Nanobody variants against Enhancer of rudimentary homolog

Target, Enhancer of rudimentary homolog: QSHTILLVQPTKRPEGRTYADYESVNECMEGVCKMYEEHLKRMNPNSPSITYDISQLFDFIDDLADLSCLVYRADTQTYQPYNKDWIKEKIYVLLRRQAQQAGK

Starting nanobody, numbered sequentially along the chain: EVQLVESGGGLVQPGGSLRLSCAASGFTSEYYLIYWVRQAPGKGLEWVATIYMDGDKKYYVDSVKGRFTISRDNAKKSLYLQMNSLRAEDTAVYYCARFVILLADAESRSDVYDYRGQGTLVTVSS

Computed backbone of the complex, before any changes:
Amino acid sequence: QSHTILLVQPTKRPEGRTYADYESVNECMEGVCKMYEEHLKRMNPNSPSITYDISQLFDFIDDLADLSCLVYRADTQTYQPYNKDWIKEKIYVLLRRQAQQAGK
Amino acid sequence: EVQLVESGGGLVQPGGSLRLSCAASGFTSEYYLIYWVRQAPGKGLEWVATIYMDGDKKYYVDSVKGRFTISRDNAKKSLYLQMNSLRAEDTAVYYCARFVILLADAESRSDVYDYRGQGTLVTVSS
Repeated sequence: QSHTILLVQPTKRPEGRTYADYESVNECMEGVCKMYEEHLKRMNPNSPSITYDISQLFDFIDDLADLSCLVYRADTQTYQPYNKDWIKEKIYVLLRRQAQQAGK
Repeated sequence: EVQLVESGGGLVQPGGSLRLSCAASGFTSEYYLIYWVRQAPGKGLEWVATIYMDGDKKYYVDSVKGRFTISRDNAKKSLYLQMNSLRAEDTAVYYCARFVILLADAESRSDVYDYRGQGTLVTVSS
């Protein structure tokens, strides 16, 4: 619903900066999770399944030199910036919701 | 390997207090999300309390609000539950717990699990 732009700087080198866009905040948060999950799959290419604790994802996020997003606000026709802490909280909410559905 | 060990349970009279501890080891970060759940005899697991990273936000199930306080000590990698004004209905095995995300080969999350320690028994009885 809200067009969302993710801004990623993996290291201190600014030439490594990249971005991705999403149709919603939730899709953006899924994108952040997938970024870490793809990292895990590269580290474990022969594993049929991988498990991780949410704290490991948050460590991964903290190790990025920068992570932020811009969320479109239709009422002001502007993008609002949000930082790592906001992103971590939104991911927690997303994953908790998924855990409740799976744990049923 | 992440391990959770609960302690501090015991027998207490109604109106009494207990402090539960959860020792956590094997985490590689100070950012860990561990919460308290309990299981009364013959019943399912009930979520009790959660504390967010940095300690500013605490959430409780309605039945314990104002009586229980969750806290954490990041240096000791410990989680605590201070239980005051205990009632008979608080009788349960108390666990600290974490959740873990499973990735299947199809690149989709297939399940999320609660992992918990062995538990510590709290009995509130006159």

All structures and effects on binding were computed with a model rather than measured.

1. The first step made the swaps R109Y+D111F in the binder's CDR3. The starting nanobody could not be placed reliably on the target, so the old residues' contacts were unknown. The predicted interaction lost strength against the parent sequence. The variant's placement was also uncertain, leaving no contacts to explain the result.

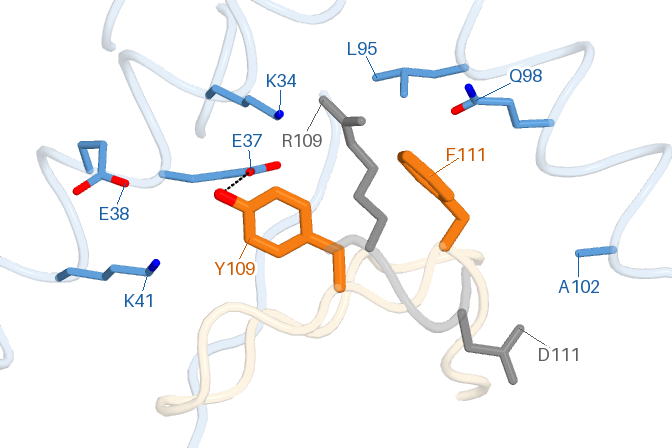
R109Y+D111F near target Glu37, Leu95 and Gln98, with old side chains gray, new ones orange and target residues blue. Throughout, dashed lines are the polar contacts of just the one model drawn; the discussion ignores those that don't recur across predictions.

2. The binder was altered by V100A+D111R, shortening one CDR3 side chain and reversing the charge of another. Its modelled grip loosened. Neither version docked in a dependable way, so the cause remained open.

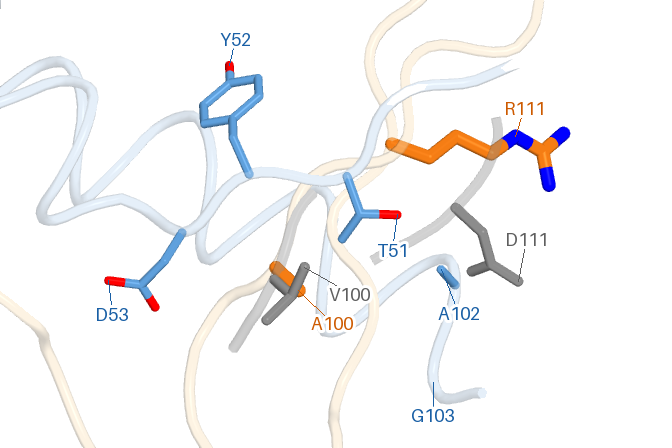
V100A+D111R with target Thr51, Tyr52, Asp53 and Ala102.

3. T28Y+L103K put an aromatic ring in CDR1 and a positive charge in place of a CDR3 leucine. The pair yielded a looser predicted binder, again without a trustworthy structure to interpret.

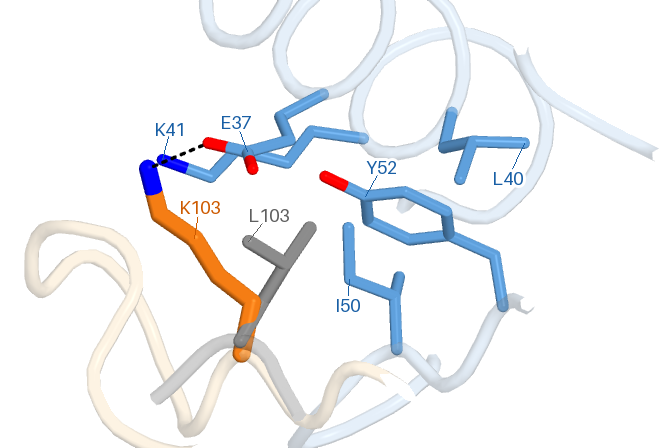
L103K with target Glu37, Leu40, Lys41, Ile50 and Tyr52.

4. V100A+R109E trimmed a valine and made an arginine acidic, both in CDR3. Versus the parent sequence, this variant was predicted to be the weaker binder. Its contacts could not be assigned, and the starting sequence remained the parent.

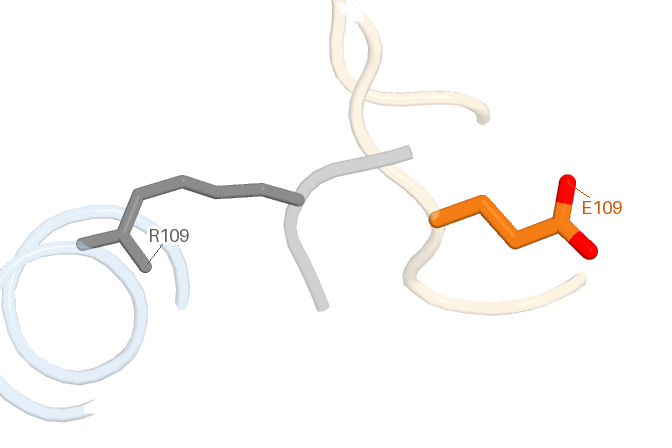
R109E, with the old binder laid onto the new pose and no target residue close enough to draw.

5. L102Q+V112F exchanged two aliphatic CDR3 residues, their partners unknown, for an amide and an aromatic ring. The predicted interaction gained greatly in strength, and both swaps entered the parent sequence. The binder now took a well-defined position, with its Phe112 against the target's helical Gln98 and Ala99 and nearby Ala102. Its Gln102 only grazed the target strand at Ser49, Ile50 and Thr51. A broad ring covering small alanines plausibly helped, although neither swap was tested alone.

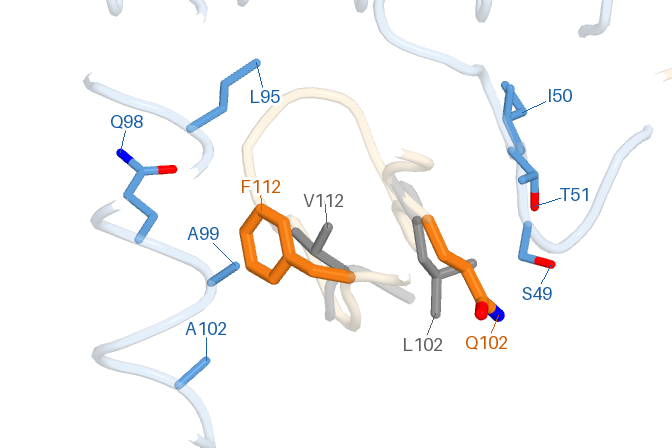
L102Q+V112F with target Ser49, Ile50, Thr51, Gln98, Ala99 and Ala102.

6. Y35G+Y52V removed two binder tyrosines: Tyr35 in CDR1 had rested on target Ile54 and Ser55, and Tyr52 in CDR2 on target Asp59. The computed grip loosened. The binder shifted, its Val52 meeting target Tyr92 and Arg96 while Gly35 found no stable partner. The salt bridge from binder Lys57 to target Asp59 also disappeared. The new contacts apparently did not repay the lost ones.

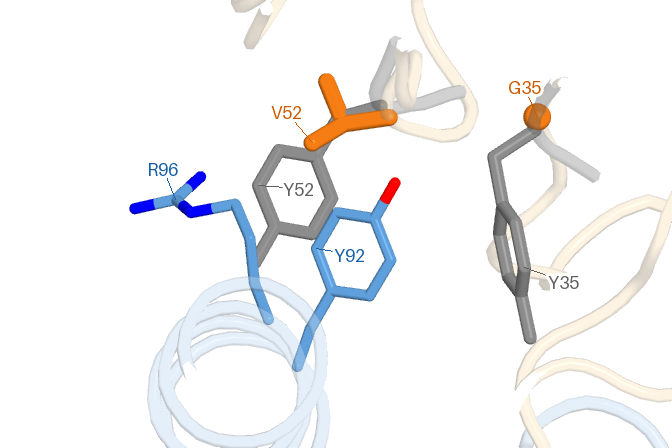
Y35G+Y52V with target Tyr92 and Arg96, the old binder laid onto the new pose.

7. Q102L+L103N changed the stretch of CDR3 beside the target strand. Binder Gln102 had brushed that strand, while Leu103 had nestled against target Glu37, Ile50 and Tyr52 and shared a backbone hydrogen bond with Ile50. The swaps yielded a far looser predicted binder. The restored Leu102 lay against target Thr51, and Asn103 kept the backbone bond but none of the packing. A small polar amide was probably a poor substitute for leucine on this largely hydrophobic patch.

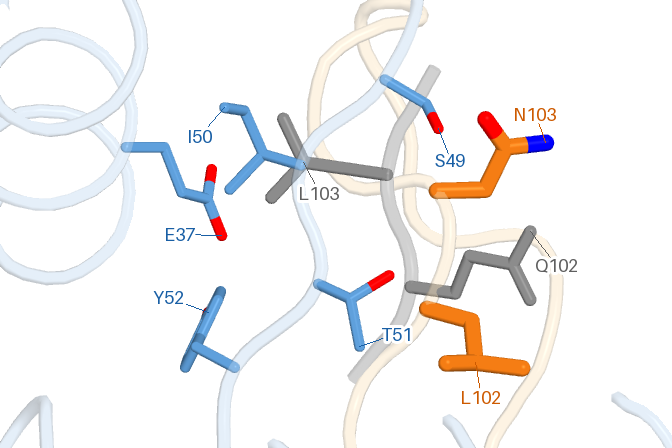
Q102L+L103N with target Glu37, Ile50, Thr51 and Tyr52.

8. Y52Q+Q102T replaced the CDR2 ring lying on target Asp59 and the CDR3 glutamine skimming the target strand. Versus the parent sequence, the variant was expected to bind more weakly. Binder Gln52 still touched Asp59, and Thr102 hydrogen-bonded to target Thr51. The cost may have arisen elsewhere, since binder Leu33 left target Asp53 and binder Lys57 lost its salt bridge to Asp59.

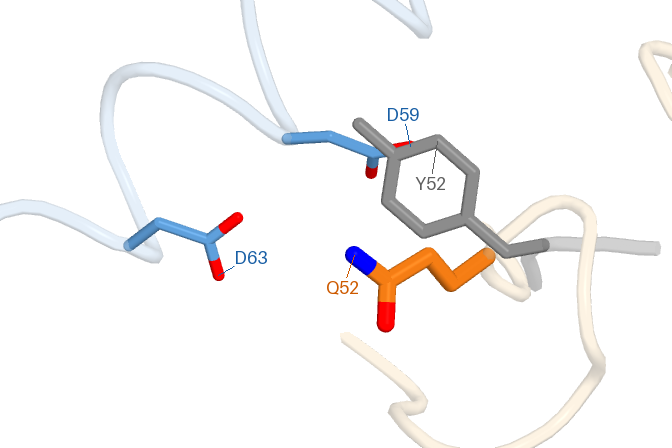
Y52Q with target Asp59 and Asp63, the old binder laid onto the new pose.

9. T50V+D114I made two polar binder residues hydrophobic. Thr50 in CDR2 had hydrogen-bonded to target Ser55, and Asp114 in CDR3 had formed a salt bridge with target Arg96. The modelled interaction lost strength. Val50 now leaned on target Tyr92, and Ile114 scarcely reached target Lys104. Neither side chain could replace the polar bonds, a likely reason for the decline.

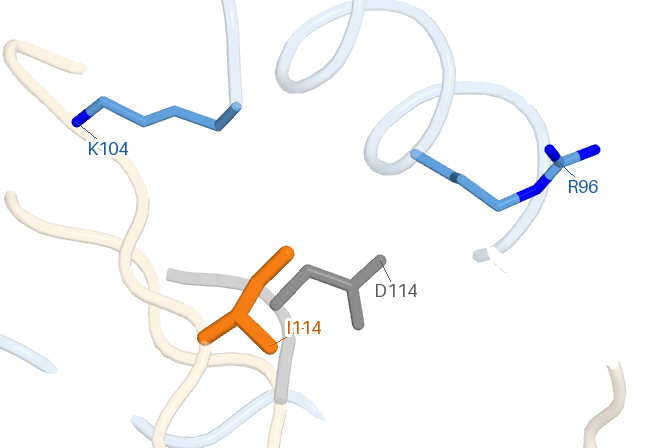
D114I with target Arg96 and Lys104.

10. CDR3 was altered by R109E+F112P. Binder Arg109 had made salt bridges to target Glu30 and Glu37, lain against Leu95 and hydrogen-bonded to Gln98, while binder Phe112 had covered target Gln98, Ala99 and Ala102. The predicted grip loosened sharply. Neither new residue held a lasting contact, and the binder moved. Glutamate was probably repelled by the acidic helix, and proline lacked the broad aromatic face, but their shares of the loss could not be separated.

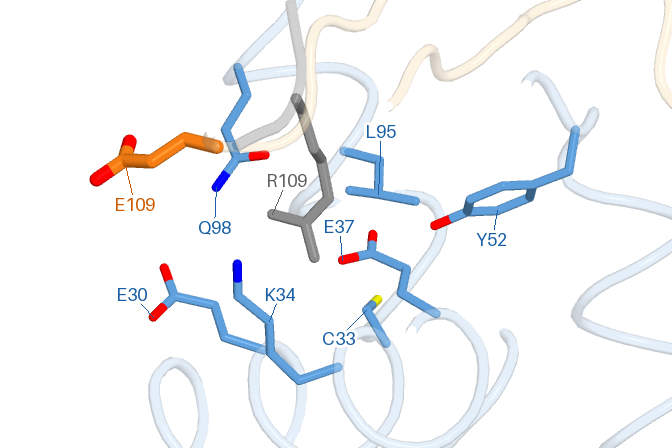
R109E with target Glu30, Glu37, Leu95 and Gln98.

11. I101W+R109N replaced the same arginine together with CDR3 Ile101, which had paired backbones with target Tyr52 and packed against that residue and Leu95. The result was a much looser predicted binder, with no reliable placement from which to read contacts. Tryptophan may have been too bulky beside the strand, and asparagine lacked arginine's reach and charge.

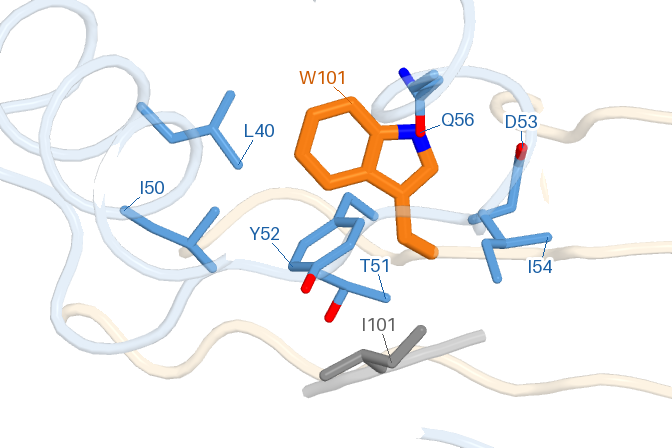
I101W with target Ile50, Tyr52 and Ile54, the variant laid onto the earlier design's pose.

12. Y52I+R98N exchanged binder Tyr52, which had rested on target Asp59, and CDR3 Arg98, which had only grazed target Asp53. Versus the parent sequence, the variant was predicted to be the stronger binder, and both swaps were carried forward. The nanobody settled differently, with Ile52 on target Tyr92 and Asn98 hydrogen-bonded to target Asp53. In CDR1, Phe27, Ser29 and Tyr31 picked up target Ser55, Asp59 and Phe58, respectively, while some older packing was lost. The short amide may have fitted the strand better than arginine, though the benefit could equally have come from the wider rearrangement.

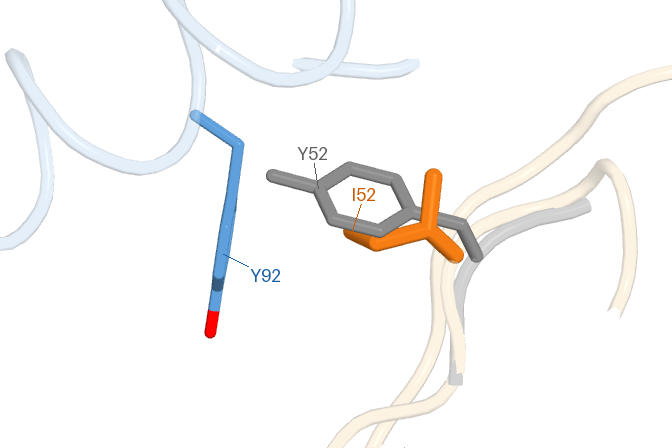
Y52I with target Tyr92, the old binder laid onto the new pose.

13. S29R+I101V changed CDR1 Ser29, hydrogen-bonded to target Asp59, and CDR3 Ile101, which lay along target Tyr52. The computed interaction gained strength, and this variant became the parent sequence. Binder Arg29 formed salt bridges with both Asp59 and Asp63 on a target helix, while Val101 preserved the backbone bond and packing with Tyr52. The added charge pairing seemed the likelier cause, but no variant isolated it.

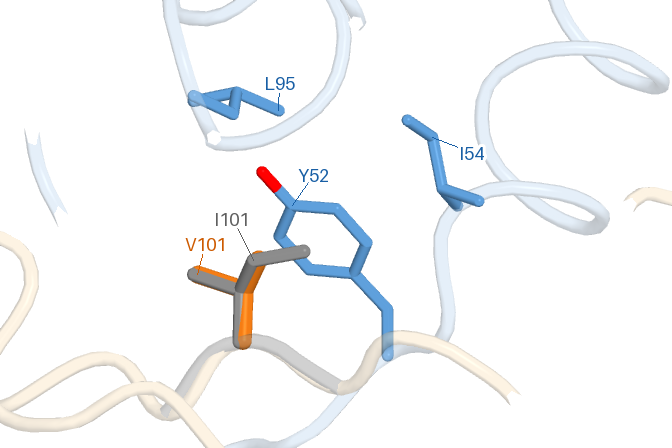
I101V with target Tyr52, Ile54 and Leu95.

14. The binder was altered by V100M+L103R in CDR3. Val100 had lightly touched target Thr51, Tyr52 and Asp53, and Leu103 had sat against target Glu37, Ile50 and Tyr52. The modelled grip loosened greatly. Met100 packed against the strand, and Arg103 formed a salt bridge with Glu37 but missed target Tyr52. Meanwhile, binder Arg109 lost its bridges to Glu30 and Glu37, suggesting that the new arginine competed with it while also giving up hydrophobic contact.

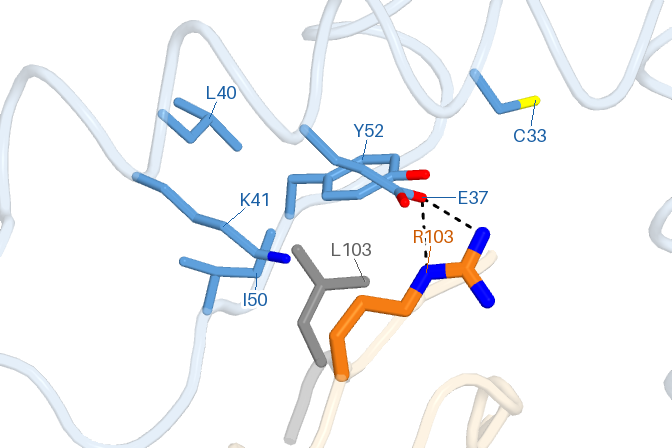
L103R with target Glu37, Leu40, Lys41, Ile50 and Tyr52.

15. R109D+F112L replaced the CDR3 arginine bridging target Glu30 and Glu37 and the ring covering target Gln98, Ala99 and Lys104. The pair yielded a far looser predicted binder that could no longer be positioned with confidence. As in step 10, the likely causes were an acid facing acids and the loss of the aromatic ring.

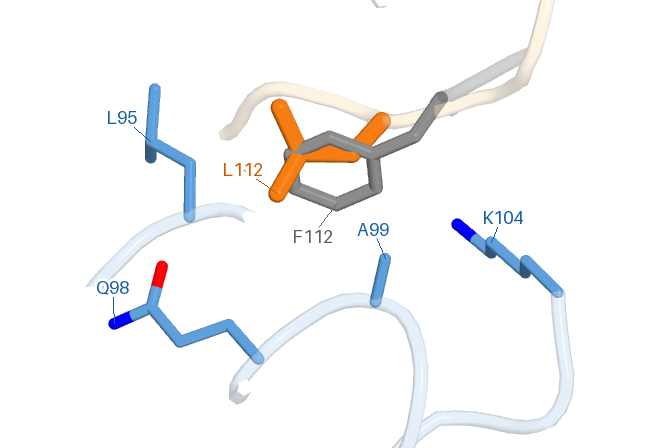
F112L with target Leu95, Gln98, Ala99 and Lys104.

16. N98L+A104M changed CDR3 Asn98, hydrogen-bonded to target Asp53, and CDR3 Ala104, which had no consistent partner. Versus the parent sequence, this was the weaker binder in the predictions. Leu98 still touched Asp53 but without the hydrogen bond, and Met104 reached target Ser49. Binder Arg29 also lost its bridge to target Asp63, and binder Tyr35 its bond to target Arg96. The added nonpolar contact probably failed to offset these polar losses.

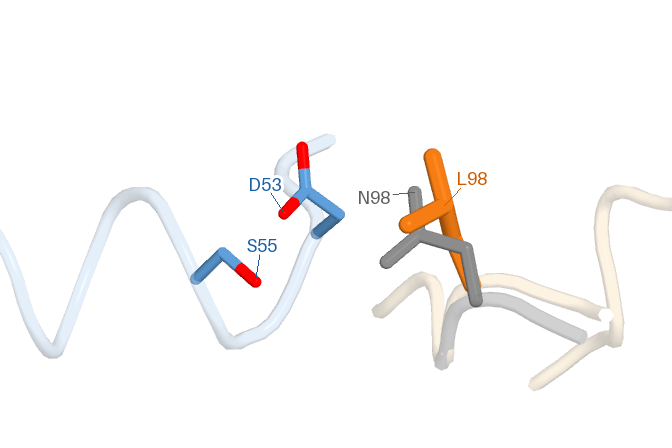
N98L with target Asp53 and Ser55.

17. D111Y+D114Y replaced two CDR3 aspartates that had formed salt bridges with target Lys104 and Arg96, respectively. The predicted interaction lost a great deal of strength against the parent sequence. Binder Tyr111 lay on target Gln98 and Ala99 and hydrogen-bonded to Gln98, whereas Tyr114 made no persistent contact. Losing both charge pairs was the likely cost, perhaps compounded by lost CDR1 contacts with target Ser55 and Arg96.

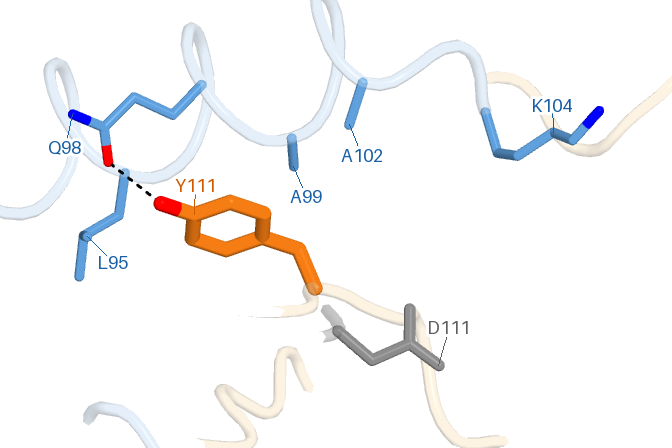
D111Y with target Gln98, Ala99 and Lys104.

The best design overall came from step 13. It carried S29R+Y52I+R98N+I101V+L102Q+V112F, had a confidently modelled interface and was predicted to bind far better than the starting nanobody.

Final sequence: EVQLVESGGGLVQPGGSLRLSCAASGFTREYYLIYWVRQAPGKGLEWVATIIMDGDKKYYVDSVKGRFTISRDNAKKSLYLQMNSLRAEDTAVYYCANFVVQLADAESRSDFYDYRGQGTLVTVSS

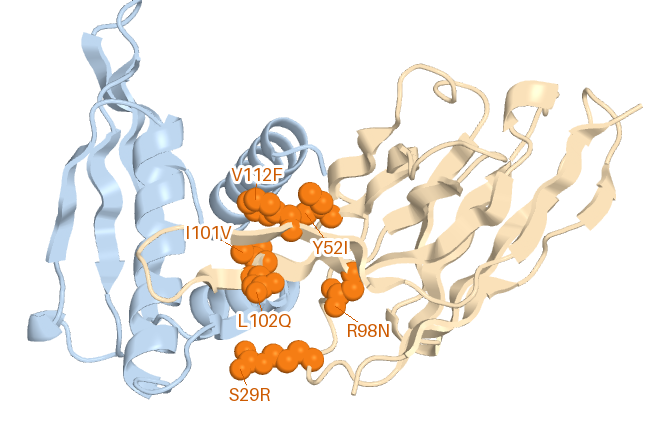
The whole final complex, with the target pale blue, the binder pale orange and side chains that differ from the start as orange spheres.

The predictions favored a CDR3 lying along the target strand, with binder Phe99, Val101 and Leu103 bonded backbone to backbone with target Ile54, Tyr52 and Ile50. The preferred binder side chains there were a compact aliphatic at 101, leucine at 103 and a short hydrogen-bonding amide at 98, facing target Asp53. On the neighboring helix, they favored an aromatic ring at binder 112 over target Gln98 and Ala99, and isoleucine at binder 52 against target Tyr92. Complementary charges completed the interface: binder Arg109 with target Glu30 and Glu37, binder Arg29 with target Asp59 and Asp63, and binder Asp111 and Asp114 with target Lys104 and Arg96.

Because the swaps came in pairs, each preference was an inference. On that footing, the predictions argued against polar or charged residues at binder 103, tryptophan at 101, leucine at 98 and glycine at 35, and against giving up the arginine at 109, the ring at 112 or the acids at 111 and 114.